Engineer: The target is a bacterial TIGR04076 family protein.

Target sequence: MQARITVIKKAFHQDIIVKYFPERLGQAGVCSVFEEDQTFVVDGPFPSKPDGFCDWAWTDIHKVVALTMMGANPTPGTQFSCCSDGLRPVTFRIQRIEE

Starting binder: SKDFPEYMAEAFAEMTPDQARHMVLILEDYLAELESLARGGDKDSADFLEKHQERADALLAEKRRELFN

In silico complex, binder last:
Amino acid sequence: MQARITVIKKAFHQDIIVKYFPERLGQAGVCSVFEEDQTFVVDGPFPSKPDGFCDWAWTDIHKVVALTMMGANPTPGTQFSCCSDGLRPVTFRIQRIEE
Amino acid sequence: SKDFPEYMAEAFAEMTPDQARHMVLILEDYLAELESLARGGDKDSADFLEKHQERADALLAEKRRELFN
Repeated sequence: MQARITVIKKAFHQDIIVKYFPERLGQAGVCSVFEEDQTFVVDGPFPSKPDGFCDWAWTDIHKVVALTMMGANPTPGTQFSCCSDGLRPVTFRIQRIEE
Repeated sequence: SKDFPEYMAEAFAEMTPDQARHMVLILEDYLAELESLARGGDKDSADFLEKHQERADALLAEKRRELFN
């Protein structure tokens, strides 16, 4: 079982920082760990974190990756998930690779 | 080609006991979420459950007896 994980969006919630942490505006930006369109291929059935993947993001999406590999999504082999960073979330597309 | 319960069985066969216990919890939460969505009118969830739930639940019950004794 294999899945492809693609970084499809890096967000920055500037409105939250302006309201609650304005002193950090000059120091804040999108996630620096991932590049847009960066791709990972992982092997199942219980996938390990690939090299260069953020530990926190991996913990957040691991279950969706595993479920997607098993065809648990009613939509054919595609799911979306994100890391739990409330200010700079990264959104991933997770696709089952057909065998 | 394989369907979802067949992939579940294949996956469990390649897991350690700790991985399998974790996977049982993930799958149970997933199926419960689909049940909730189906009750709310989501057709894709209802169709998926109609196809697969009986066999998936039977496999999970077997794994619970093996792993959570």

All structures and binding changes here are computed predictions, and none has been confirmed by measurement.

The first step puts phenylalanine in place of the binder's Met8 and Ile26, asparagine in place of Glu14 and tyrosine in place of Phe48. On the target, Met8 grazes Met70, Ile26 meets Lys63 and Leu67, Glu14 touches Pro45, and Phe48 covers Ala72 and Pro74. What happens?

Analyst: Predicted affinity falls sharply. No reliable bound arrangement emerges, so no single substitution can be blamed.

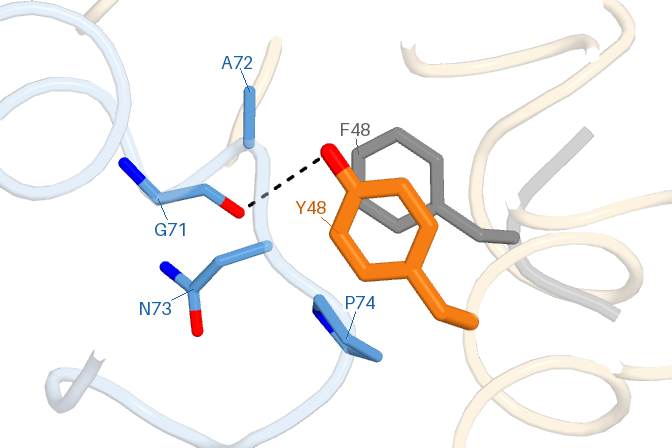
Tyrosine in place of Phe48 near target Gly71 to Pro74, with old side chains gray, new ones orange and target residues blue. These views use one predicted model apiece and draw its polar contacts as dashes; the text follows the consensus of the predictions, so the two can differ.

Engineer: What about methionine in place of Gln19, which rests against the target's Phe46?

Analyst: The calculation disfavors it. Methionine still reaches Phe46, but the binder's Phe4 loses target Met70. A greasier side chain here seems to buy nothing.

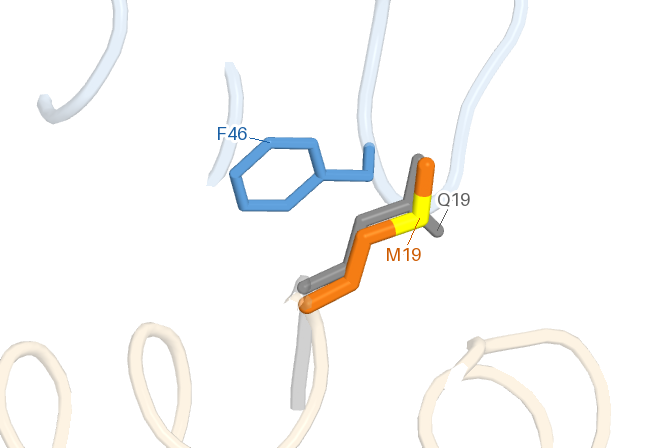
Methionine in place of Gln19, beside target Phe46.

Engineer: And isoleucine in place of Lys2, a loop residue with no lasting target contact?

Analyst: Computed binding goes down. Isoleucine makes no lasting contact either, so the contacts leave this unexplained.

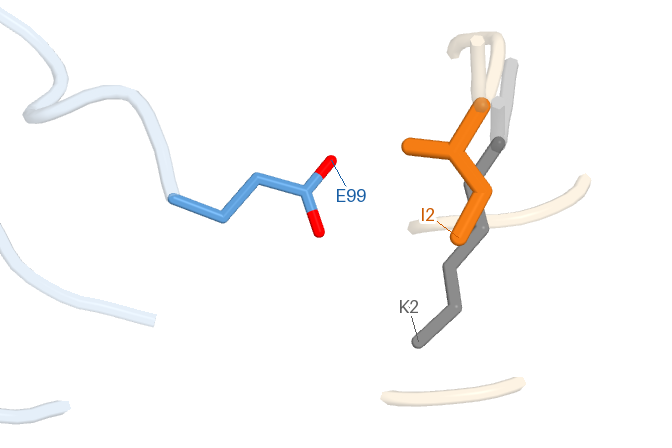
Isoleucine in place of Lys2, with target Glu99.

Engineer: Take tyrosine in place of Phe4, isoleucine in place of Tyr7, leucine in place of Ala11 and methionine in place of Tyr30. On the target, Phe4 touches Met70 and Ala72, Tyr7 meets Met70 and hydrogen-bonds to Arg96, and Ala11 touches Pro45. Tyr30 lies against Leu67 and Ala72, hydrogen-bonding to the latter's backbone.

Analyst: This is expected to be a much weaker binder. Its placement is uncertain, and the individual effects cannot be separated.

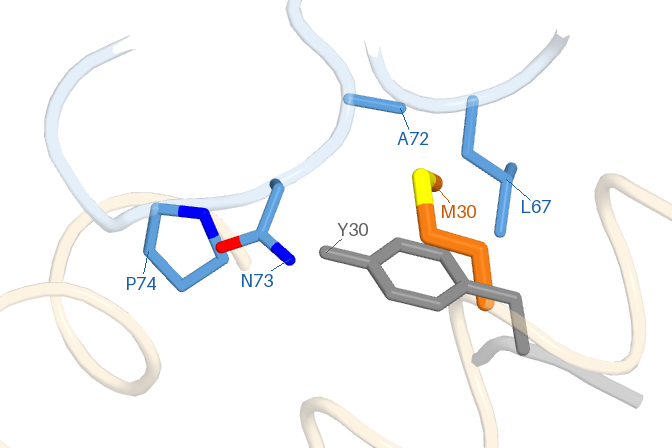
Methionine in place of Tyr30, with target Leu67, Ala72, Asn73 and Pro74.

Engineer: Suppose the only change is histidine in place of Tyr30, with those same target neighbors, Leu67 and Ala72?

Analyst: Predicted affinity rises, making this the best design so far. Histidine keeps both contacts and the backbone hydrogen bond. The binder's Phe4 also gains target Gly71, and its Asp29 forms a salt bridge with target Lys63. The smaller ring may let the surfaces settle together better.

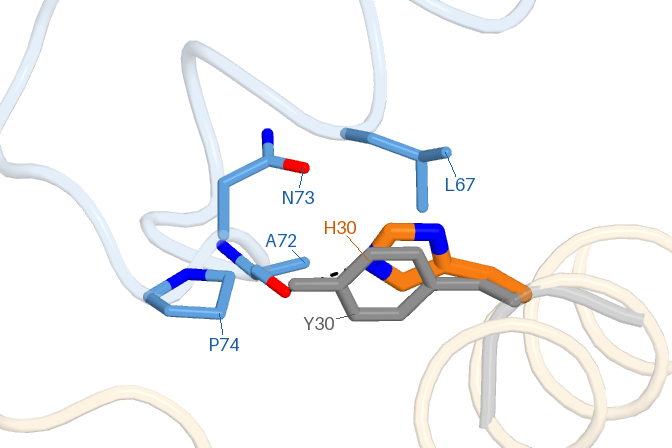
Histidine in place of Tyr30, with target Leu67, Ala72, Asn73 and Pro74.

Engineer: From there, how about methionine in place of His30, the residue bonded to the target's Ala72 backbone?

Analyst: The calculation strongly disfavors it. Methionine still touches target Leu67 and Ala72, but the hydrogen bond is gone. That suggests this position needs a polar ring able to bond to the backbone, as tyrosine and histidine both do.

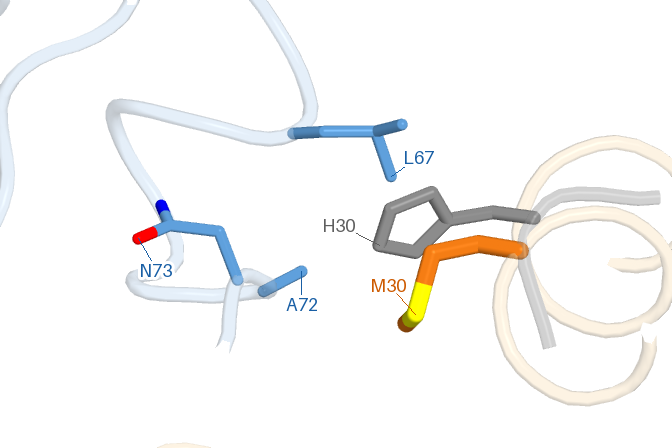
Methionine in place of His30, with target Leu67, Ala72 and Asn73.

Engineer: Phe48 now spans the target's Ala72, Asn73 and Pro74. What does aspartate in place of Phe48 do?

Analyst: Computed binding drops steeply. Aspartate holds no contact with that loop, and the binder's Phe4 loses target Gly71. A short, charged side chain probably cannot replace a broad ring lying against alanine and proline.

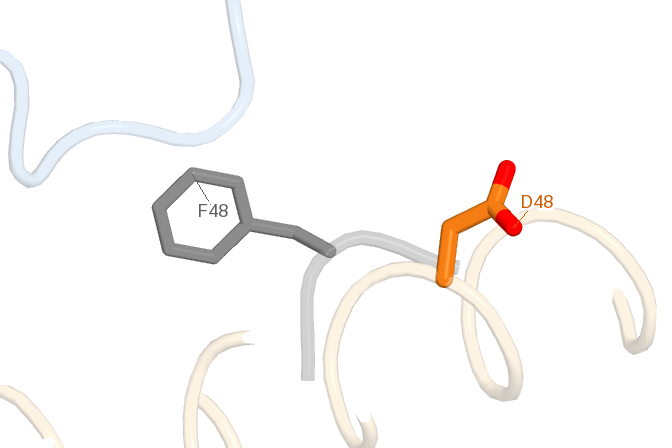
Aspartate in place of Phe48, with the old binder laid onto the new pose and no target residue close enough to draw.

Engineer: And leucine in place of Glu14, which leans on the target's Pro45?

Analyst: A weaker binder is expected. Leucine keeps Pro45 and the binder's Ala11 gains target Met70, but its Glu10 comes close to target Glu99. Repulsion between those acids may contribute.

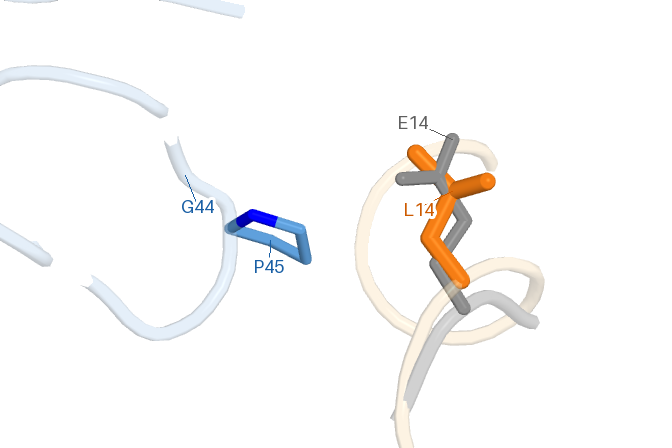
Leucine in place of Glu14, with target Gly44 and Pro45.

Engineer: Consider phenylalanine in place of Met8, glutamate in place of Gln19, arginine in place of His22 and alanine in place of Ser45. Met8 now sits against target Met70, Gln19 and His22 touch target Phe46, and Ser45 just brushes target Pro74.

Analyst: Predicted affinity falls. Glu19 and Arg22 keep Phe46, Ala45 still brushes Pro74, and the binder's Ala11 gains target Met1. However, Phe8 only skims Met70, and the binder's Phe4 loses it. Poorer packing there is a plausible cause, though no substitution is isolated.

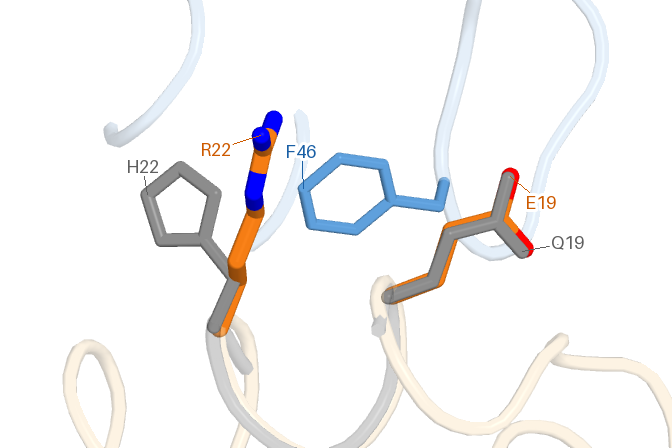
Glutamate in place of Gln19 and arginine in place of His22, beside target Phe46.

Engineer: What about just asparagine in place of Met8, at that contact with target Met70?

Analyst: It is disfavored by the calculation. Asparagine makes no stable contact. The binder's Phe4 loses Met70 and its Ile26 loses target Lys63, although its Met23 gains target Ala66. Methionine's flexible, nonpolar chain probably suits this patch better.

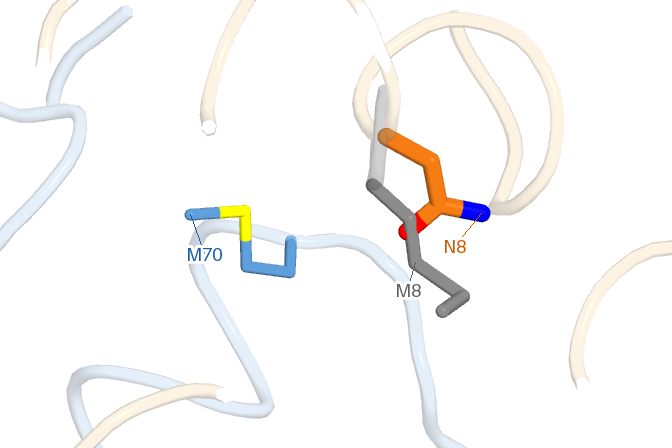
Asparagine in place of Met8, with target Met70.

Engineer: Tyr7 lies against the target's Met70 and Arg96 and hydrogen-bonds to Arg96. How does arginine in place of Tyr7 fare?

Analyst: Computed binding goes up, and this becomes the best design so far. Arginine keeps Met70, presumably through its long carbon chain, but loses the hydrogen bond and brings a positive charge near Arg96. The contacts do not account for the gain.

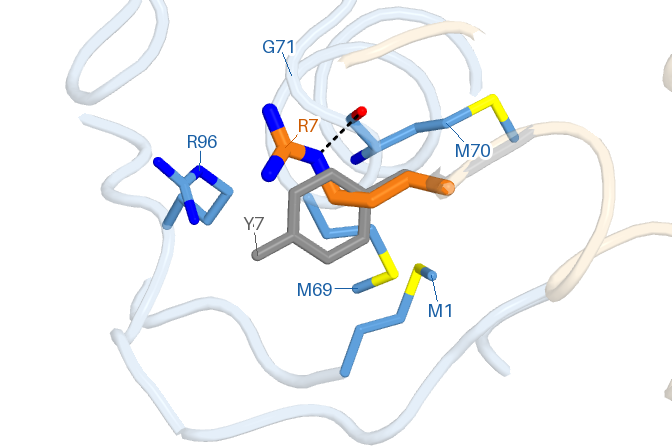
Arginine in place of Tyr7, with target Met1, Met69, Met70, Gly71 and Arg96.

Engineer: Add to that glutamate in place of Gln19, His22 and Lys51, and serine in place of Ala32. Gln19 and His22 touch target Phe46, while Lys51 and Ala32 have no regular partner on the target.

Analyst: The calculation favors the set, so it carries forward as the best design so far. Glu19 and Glu22 both touch Phe46, while Ser32 and Glu51 remain outside the interface. The added negative charge might help, but the credit cannot be divided. Glu19 also appeared in the disfavored step containing Arg22.

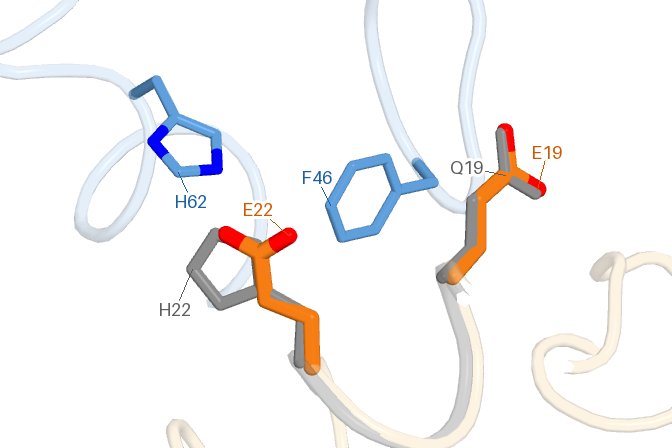
Glutamate in place of His22 and Gln19, with target Phe46 and His62.

Engineer: What about isoleucine in place of Ser45, which hardly reaches target Pro74?

Analyst: Predicted affinity is essentially unchanged, so serine stays. Isoleucine settles against Pro74 and the binder's Ala11 gains target Met1, but its Leu34 loses Pro74 and its Met8 loses target Met70. The gains and losses may cancel.

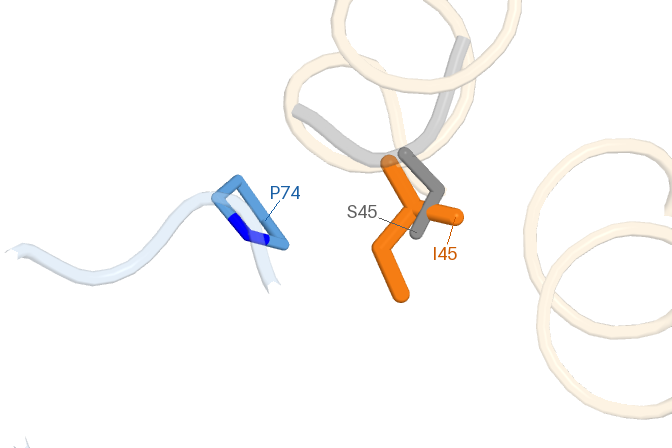
Isoleucine in place of Ser45, beside target Pro74.

Engineer: And glutamate in place of Asp18, which has no persistent target contact?

Analyst: Computed binding holds about level, and aspartate is kept. Glutamate also stays clear of the target and carries the same charge, which likely explains the indifference.

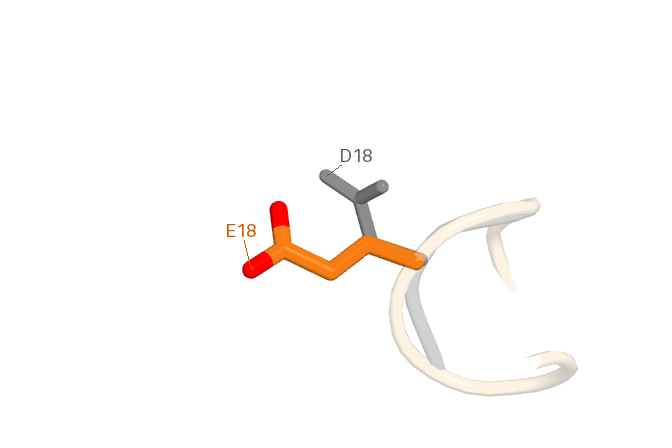
Glutamate in place of Asp18, with no target residue close enough to draw.

Engineer: Leu27 nestles against the target's Leu67 and Met70. What does methionine in place of Leu27 give?

Analyst: The calculation shows no clear preference, so leucine remains. Methionine keeps both contacts and adds target Ala72. Either nonpolar chain appears to fill the space adequately.

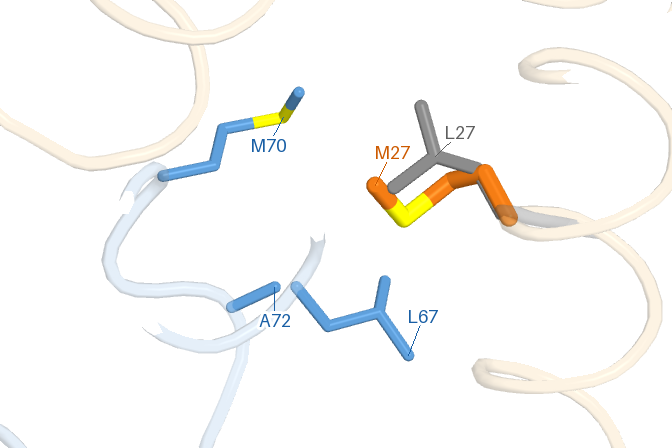
Methionine in place of Leu27, with target Leu67, Met70 and Ala72.

Engineer: Take glutamine in place of Arg7, aspartate in place of Glu14, phenylalanine in place of Glu22 and isoleucine in place of Phe48. On the target, Arg7 touches Met70 and Arg96, Glu14 meets Pro45, Glu22 meets Phe46, and Phe48 spans Ala72 to Pro74.

Analyst: A far weaker binder is expected, with no trustworthy model of the complex. Losing the Phe48 ring may contribute, given the aspartate result, but any of these substitutions could matter.

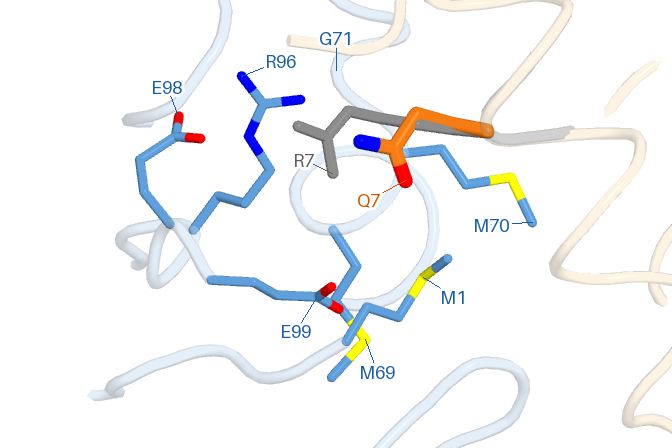
Glutamine in place of Arg7, with target Met1, Met69, Met70, Gly71, Arg96, Glu98 and Glu99.

Engineer: And valine in place of Ala11, which sits against target Pro45?

Analyst: Predicted affinity falls a long way. Valine keeps Pro45 and adds target Met1 and Met70, while the binder's Met8 loses Met70. The branched side chain probably crowds a tight spot, and valine also suits a helix less well than alanine.

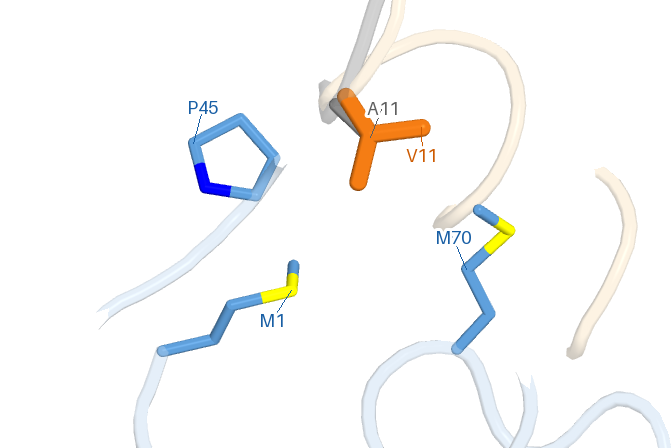
Valine in place of Ala11, with target Met1, Pro45 and Met70.

Engineer: Which design is best overall?

Analyst: The one carrying Arg7, Glu19, Glu22, His30, Ser32 and Glu51. It is expected to be a much stronger binder than the starting design, and its interface is modelled with confidence.

Final binder: SKDFPERMAEAFAEMTPDEAREMVLILEDHLSELESLARGGDKDSADFLEEHQERADALLAEKRRELFN

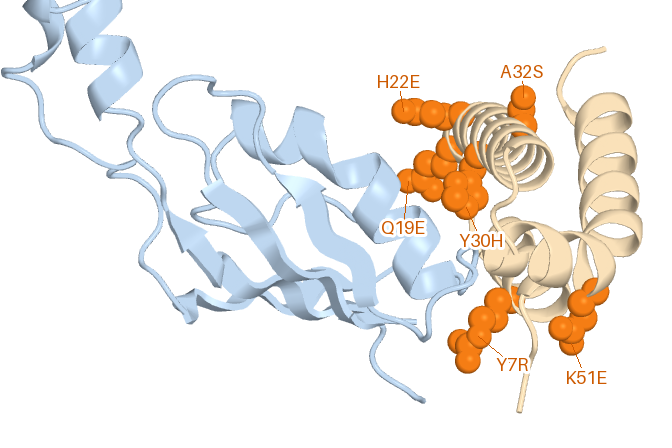
The whole final complex, with the target pale blue, the binder pale orange and side chains that differ from the start as orange spheres.

Engineer: What does this target want from a binder?

Analyst: The predictions favor nonpolar cover for the target's Leu67 and Met70, supplied by the binder's Phe4, Met8, Met23, Ile26 and Leu27, with methionine tolerated at 27. Arginine beats tyrosine at binder position 7, for unclear reasons.

At the target's Ala72 to Pro74 loop, they favor Phe48's broad ring, with Leu34 also touching Pro74, and a hydrogen-bonding ring at binder position 30. Histidine does best there, and in the final model it bonds to both the Ala72 backbone and Asn73.

Around target Pro45 and Phe46, the favored binder has a small Ala11, Met15, and glutamates at 14, 19 and 22, the last two supported only as part of a group.

The predictions argue against extra bulk at binder position 11, asparagine at 8, aspartate at 48, losing the hydrogen bond at 30, and greasy replacements at 2, 14 or 19. Extra contacts alone do not reliably raise predicted affinity.